# Side-chain swaps in a minibinder against a lipoyl-binding domain

The target was a lipoyl-binding domain-containing protein from Chloroflexota.

Target sequence: MALIEVKMPKYGMTMTHGIIAKWHVSEGDHIEKGQPLLTIETEKVSTDLEAPASGTVVELTFAQDDEAEVGAVIAYIEES

Starting binder: SEDEEEELYARLFRMPSMQEHMEEMMRHRGARLEALAAAGELSERERRQWPHYQRMARRYRRYLRRNRQ

Computed backbone of the complex, before any changes:
């Protein structure tokens, strides 16, 4: 079973970070590929990031309202 | 089972990205949270974070003890 890193994506050329506006899941939850994980907020856009794989949420590394740099790992999923 | 959970967290803690996260958390954020908790000064946001921090710190310390050989 693989551990999958979920990283803060880059939505625009000048984006350096995003804000975790809301987590839609908790550690221990089962999730399906394509299910919304969190709402990311930037200066220009607010959008949901979807689960890249089905499995179990193992760890959320940033709390709601935290700032995360582009490329930082924000969650770990155990793919099932 | 507890054995399966322990194996999962051992795999997680061996990932370089997770090692960096845990060291940062315990060295900088965790020390601040522990000091504020002892003083009774945790903010509402910090109170929500505290149980998770304690759980992960305990797991990571256990992992380090098991892998110190």
């Amino acid at each position: 079973m693989a551990l999958i890193e979920v990283k803060m994506p880059k939505y625009g050329m000048t984006m350096t970070h995003g804000i975790i506006a809301k987590w839609h899941v908790s550690e221990g939850d089962h999730i399906e590929k394509g299910q919304p994980l969190l709402t990311i907020e930037t200066e220009k856009v607010s959008t949901d990031l979807e689960a890249p794989a089905s499995g179990t949420v193992v760890e959320l590394t940033f709390a709601q309202d935290d700032e995360a740099e582009v490329g930082a790992v924000i969650a770990y999923i155990e793919e099932s | 089972s507890e054995d399966e959970e322990e194996e999962l967290y051992a795999r997680l803690f061996r990932m370089p990205s997770m090692q960096e996260h845990m060291e940062e958390m315990m060295r900088h954020r965790g020390a601040r949270l522990e000091a504020l908790a002892a003083a009774g000064e945790l903010s509402e946001r910090e109170r929500r974070q505290w149980p998770h921090y304690q759980r992960m710190a305990r797991r990571y310390r256990r992992y380090l003890r098991r892998n110190r050989q």

Every structure and outcome described here was computed by a predictive model, and none was measured in an experiment.

## Helix 2 and the neighbouring face of helix 1

The first variant combined M to F at position 18, R to E at position 29 and R to W at position 55 of the binder, and gave a predicted loss. Like M18, F18 lay against target E59 and Y76 and hydrogen-bonded to Y76 through its backbone. Position 29 gave up a marginal contact with target D66, while position 55 had no stable partner in either form. These small differences did not explain the loss, and the starting design remained the parent.

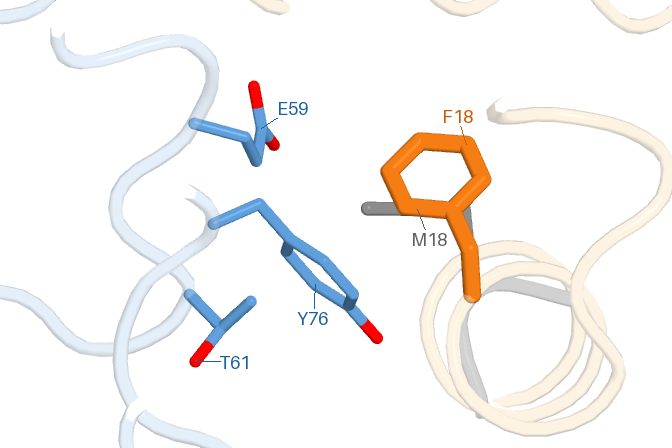
M to F at position 18, with the old side chain in gray, the new one in orange and target E59, T61 and Y76 in blue. Throughout, dashed lines are the polar contacts of just the one model drawn; some don't hold up in repeat predictions, and the text doesn't count them.

A single swap, M to I at position 18, was also expected to hurt. M18 had rested on target E59 and Y76, whereas the variant could not be placed reliably on the target. Isoleucine is hydrophobic too, but it branches close to the backbone and may fit this site less well than flexible methionine.

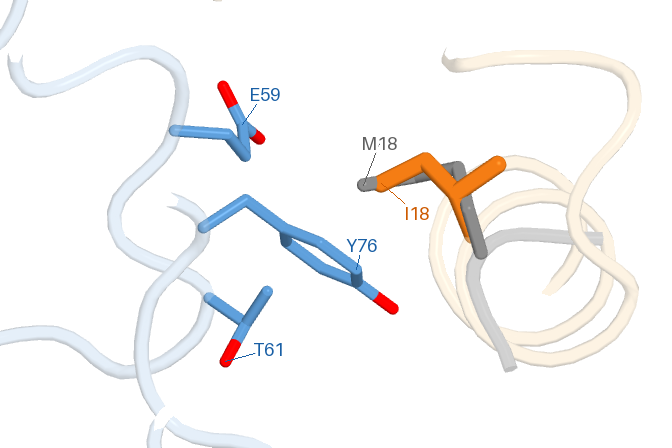
M to I at position 18, with target E59, T61 and Y76.

Changing L to N at position 8 produced a large predicted loss. In helix 1 of the parent, L8 sat against target L3 and E78, and with asparagine no dependable binding arrangement emerged. A short polar amide was probably a poor substitute for leucine beside the target's nonpolar L3.

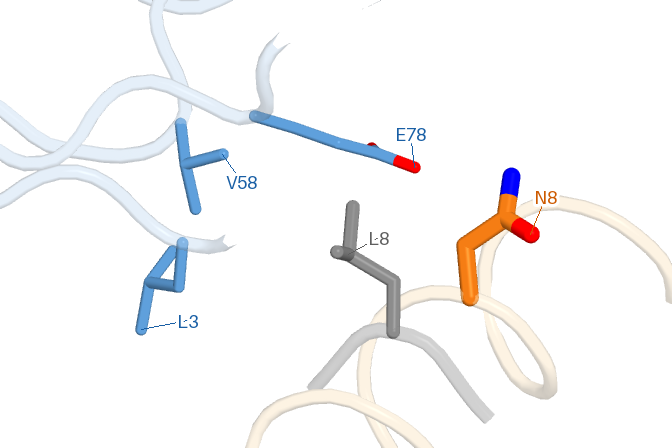
L to N at position 8, with target L3, V58 and E78.

Changing A to P at position 31 produced a predicted gain, and this variant became the parent. Neither residue made lasting contact with the target, so the contacts offered no explanation. Proline restricts the backbone and often bends or ends a helix, so it may have acted through the shape of helix 2.

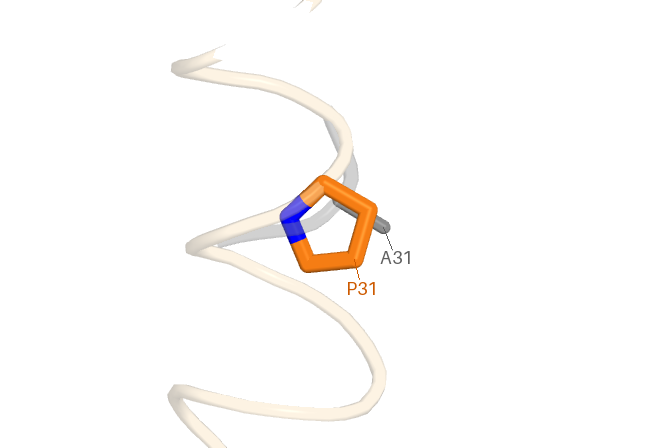
A to P at position 31, with no target residue near enough to draw.

## Helix 1 and the adjoining loop

A large predicted loss followed from L to F at position 8, Y to I at position 9 and M to F at position 18. F8 reached target M1 and V58 as well as L3 and E78, but I9 lost the tyrosine's contact with V58, and F18 lacked the backbone hydrogen bond to target Y76. Binder M15 also left target Y76, S17 left target V73, and H52 stopped bonding to target E27. New hydrogen bonds from H21 and R29 to target E59 and T61 apparently did not compensate, though no single swap could be blamed.

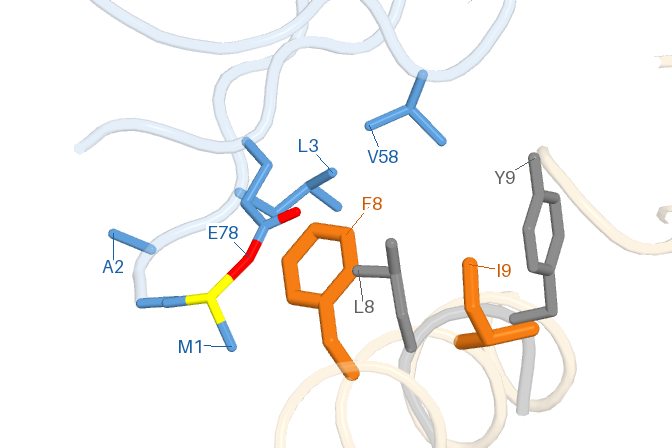
L to F at position 8 and Y to I at position 9, with target M1, A2, L3, V58 and E78.

In the loop, M to W at position 15 was expected to hurt considerably. M15 had spanned target L3, E5 and Y76, whereas W15 kept L3 and hydrogen-bonded to E5 but missed Y76. Although R29 gained a salt bridge to target D66, binder L8, R11 and S17 lost their respective contacts with target L3, M1 and V73. The bulky, rigid indole may have displaced the segments on both sides of the loop.

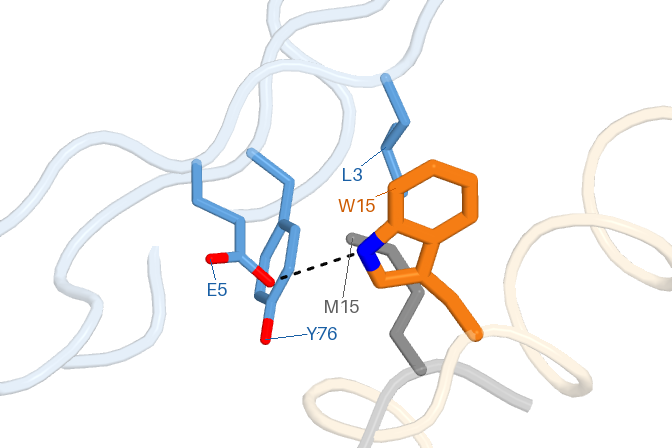
M to W at position 15, with target L3, E5 and Y76.

The swap of L to D at position 12 brought a large predicted loss. L12 had nestled against target L3 and Y76, and the variant's placement was uncertain. Burying a carboxylate against these side chains would probably cost it its hydration without supplying a positive partner.

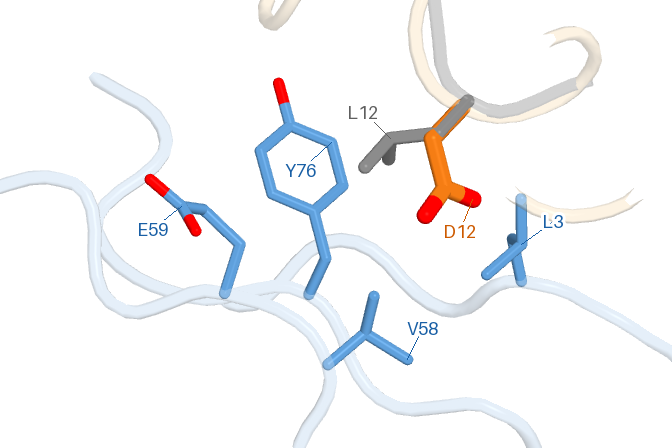
L to D at position 12, overlaid on the parent's pose, with target L3, V58, E59 and Y76.

With D to E at position 3, the prediction was essentially unchanged, and the parent was kept. Neither side chain engaged the target consistently, and the swap preserved the negative charge near the start of helix 1.

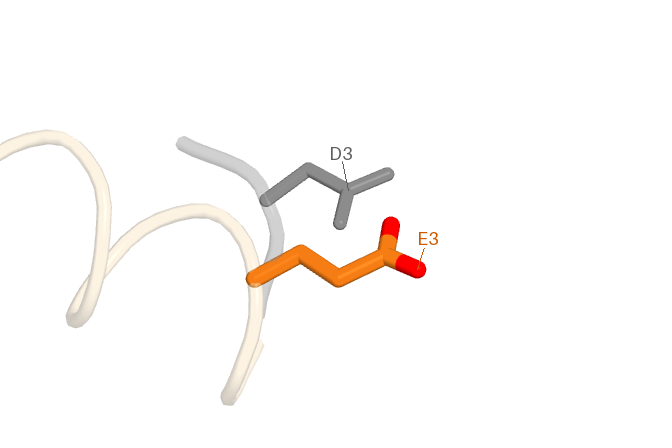
D to E at position 3, with no target residue near enough to draw.

## Histidines 21 and 52 and the helix 1 leucines

Together, L to E at position 12, H to N at position 21 and R to I at position 29 were expected to hurt badly. In the parent, L12 contacted target L3 and Y76, H21 contacted target T61, and R29 had no regular partner. The variant yielded no trustworthy pose. The earlier aspartate result made the acid at position 12 the likeliest cause, but this combination did not isolate it.

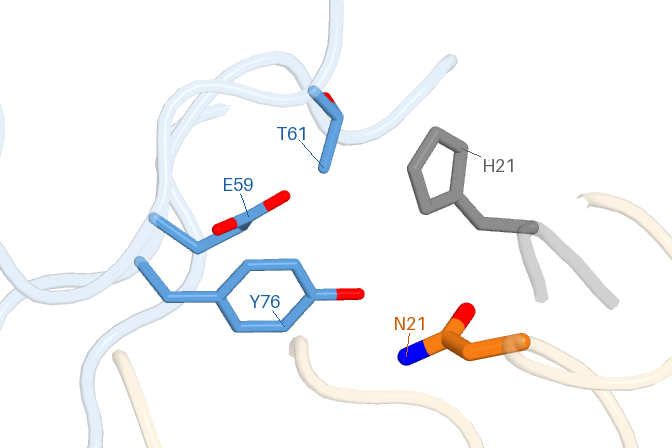
H to N at position 21, overlaid on the parent's pose, with target E59, T61 and Y76.

The combination of H to N at position 21, Q to F at position 49 and H to N at position 52 was predicted to be about neutral and was not retained. N21 only grazed target T61, while F49 settled against target A63. At position 52, hydrogen bonds to target E27 and E59 gave way to one with the backbone of target L60. Elsewhere, contacts formed with target V58 and D66 while others with V73 and E59 lapsed, so the changes may have offset one another.

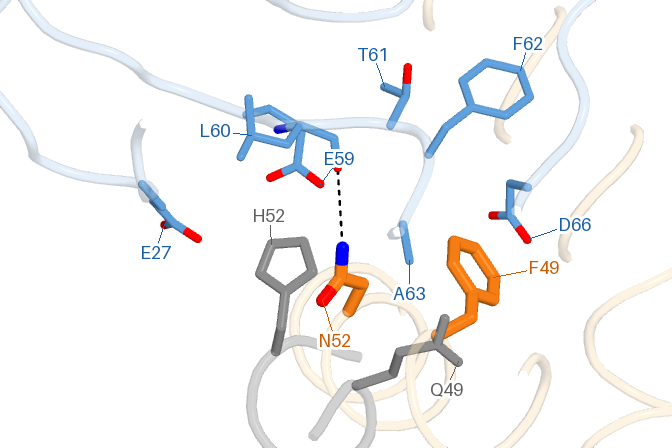
H to N at position 52 and Q to F at position 49, with target E27, E59, L60, T61, F62, A63 and D66.

Swapping L to Q at position 8 caused a large predicted loss. Q8 touched target V58 and hydrogen-bonded to E78, and binder R29 and R48 gained salt bridges to target D66 and D65. However, the leucine's contact with target L3 disappeared, as did the bond from R11 to the backbone of target M1. As with asparagine, a polar amide seemed unable to replace leucine here.

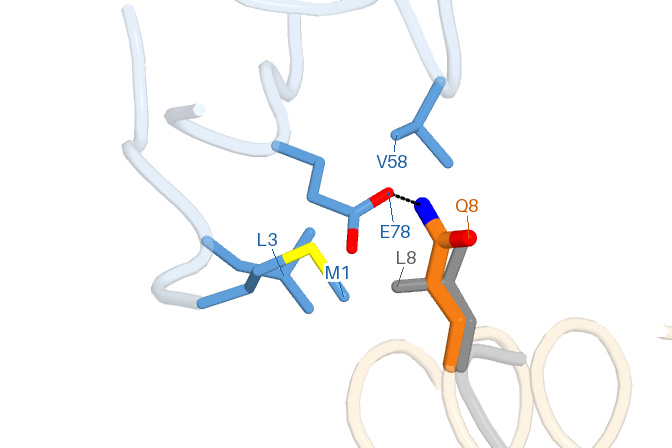
L to Q at position 8, with target M1, L3, V58 and E78.

A variant carrying L to K at position 8, H to T at position 21 and H to V at position 52 also gave a large predicted loss. The binder adopted a different pose, with K8 paired with target E27, T21 against target E78, and V52 on target L3 and Y76. Changing contact residues in all three helices at once may have left too little to hold the original orientation.

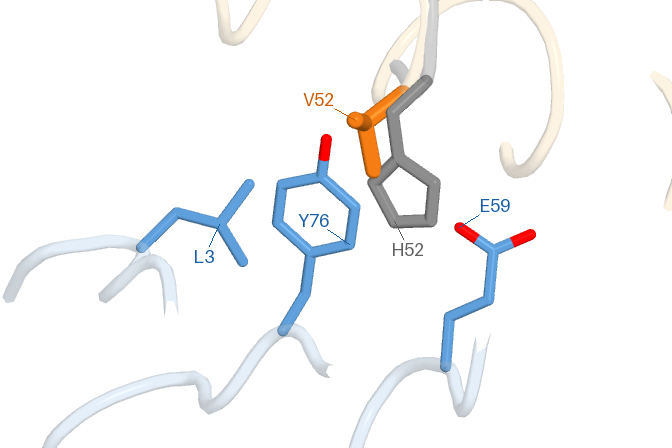
H to V at position 52, with the parent overlaid on the variant's pose beside target L3, E59 and Y76.

## The middle of helix 2 and the polar face of helix 3

The swaps E to R at position 23, M to L at position 25 and R to A at position 29 were jointly expected to help, and all were carried into the new parent. None of these positions held a persistent target contact before or after, and the only difference was that H52 no longer leaned on target E27. The contacts did not account for the gain, although an effect on the stability of helix 2 was possible.

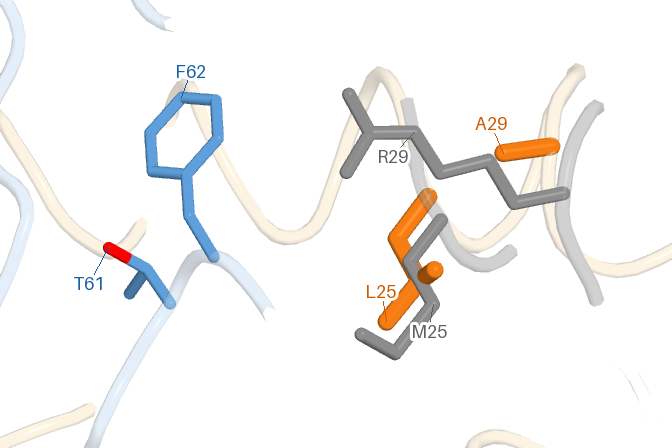
R to A at position 29 and M to L at position 25, with target T61 and F62.

In helix 3, R to V at position 45 led to a large predicted loss. R45 had formed a salt bridge with target D66, whereas V45 found no stable partner. This acidic stretch of the target probably favored a long, positive side chain, and valine's weak preference for helices may have added to the cost.

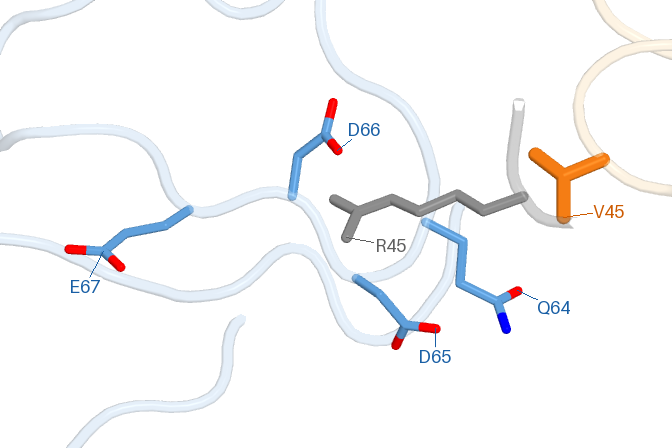
R to V at position 45, with target Q64, D65, D66 and E67.

A predicted gain came from M to Q at position 56, which was carried forward. M56 had simply rested against target E59, while Q56 hydrogen-bonded to that residue and to the backbone of target T61. An amide of similar length evidently suited these polar groups better. Nearby, H52 exchanged its bond to target E27 for one to the L60 backbone, and Q49 met target D66. In helix 1, L12 shifted from target L3 to E59, and Y9 left target V58.

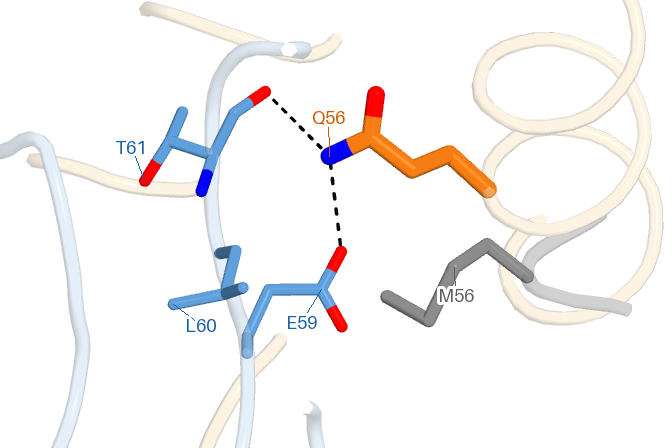
M to Q at position 56, with target E59, L60 and T61.

## Helix 1 and the outer surface of helix 3

Replacing the side chain through L to G at position 8 was expected to hurt substantially. L8 lay against target V58 in this parent, and glycine could not sustain that contact. R11 again lost its bond to the target M1 backbone, although M18 picked up target E59. Both the missing nonpolar surface and a more flexible helix could have contributed.

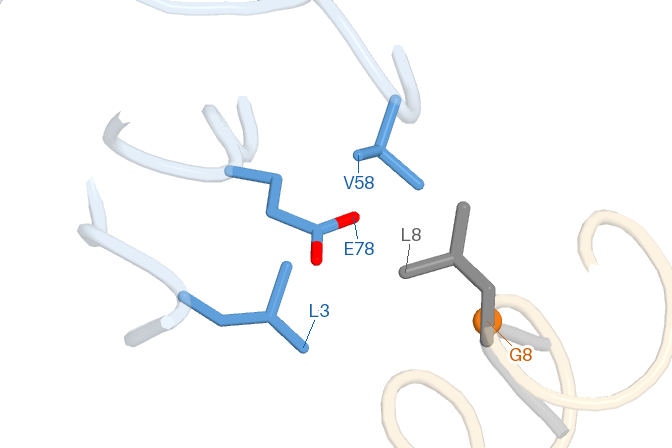
L to G at position 8, with target L3, V58 and E78.

For L to Y at position 12, the result was a large predicted loss. L12 had fitted against target E59 and Y76, but the variant could not be positioned with confidence. Tyrosine may have been too bulky or too polar, which, together with the aspartate result, suggested a site suited to a medium-sized nonpolar residue.

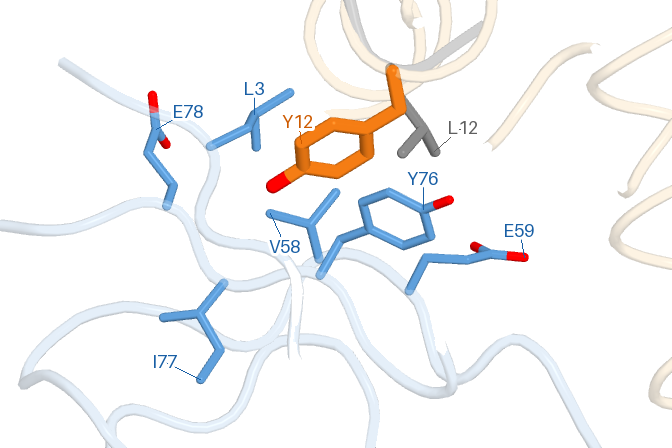
L to Y at position 12, overlaid on the parent's pose, with target L3, V58, E59, Y76, I77 and E78.

The swap of A to S at position 57 made no appreciable predicted difference and was not kept. Although adjacent to binder Q56, neither residue held on to the target, so the added hydroxyl presumably had little to act on.

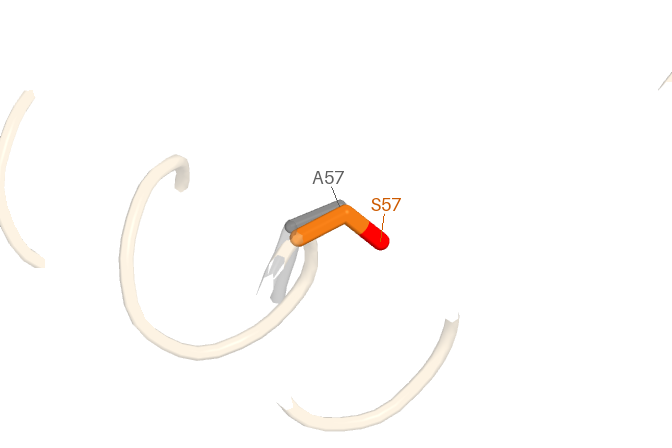
A to S at position 57, with no target residue near enough to draw.

Changing R to K at position 11 left the prediction about level, and the parent stood. K11 kept the hydrogen bond to the target M1 backbone but lacked the salt bridge to target E78, and both K11 and L12 gained contact with target L3. The salt bridge was therefore probably either dispensable or offset by this new packing.

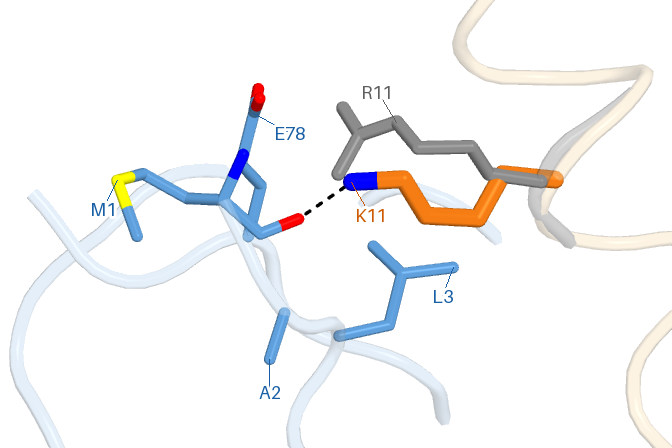
R to K at position 11, with target M1, A2, L3 and E78.

## The interface as a whole

The best design carried E to R at position 23, M to L at position 25, R to A at position 29, A to P at position 31 and M to Q at position 56. It showed a large predicted gain over the start, and its interface was modelled with confidence.

Final binder: SEDEEEELYARLFRMPSMQEHMRELMRHAGPRLEALAAAGELSERERRQWPHYQRQARRYRRYLRRNRQ

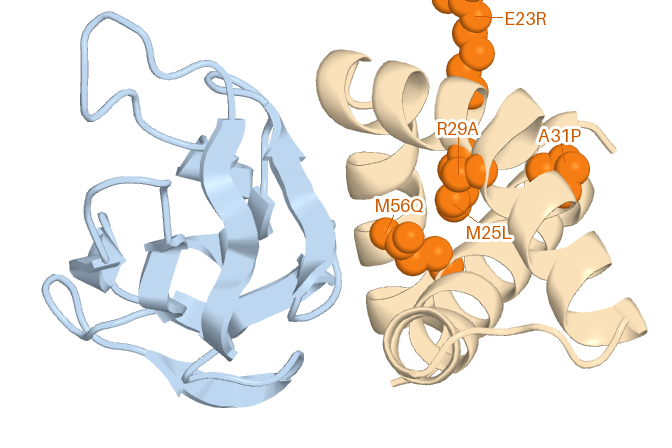
The final complex, with the target in pale blue, the binder in pale orange and side chains that differ from the start as orange spheres.

The predictions favored medium-sized nonpolar side chains over the target surface around L3, V58 and Y76: leucine at binder positions 8 and 12, and methionine at 15 and 18. Beside these, S17 hydrogen-bonded to target E5 and Y76, H21 lay against target T61 and F62, and either arginine or lysine at position 11 reached the target M1 backbone.

Along helix 3, they favored polar and positive residues, notably glutamine at 56 for target E59 and T61, and arginine at 45 near target D65 and D66. In the final model, R48, R55 and R59 also formed salt bridges, and Q49 and H52 formed hydrogen bonds, though none of these was tested alone. The retained helix 2 swaps were expected to help without steady target contacts of their own.

The predictions argued against removing the arginine at 45 and against every replacement tried at 8, 12, 15 or 18: polar or charged residues, glycine, isoleucine and large aromatics, some tested only in combination. New contacts elsewhere did not make up for disturbing these nonpolar positions.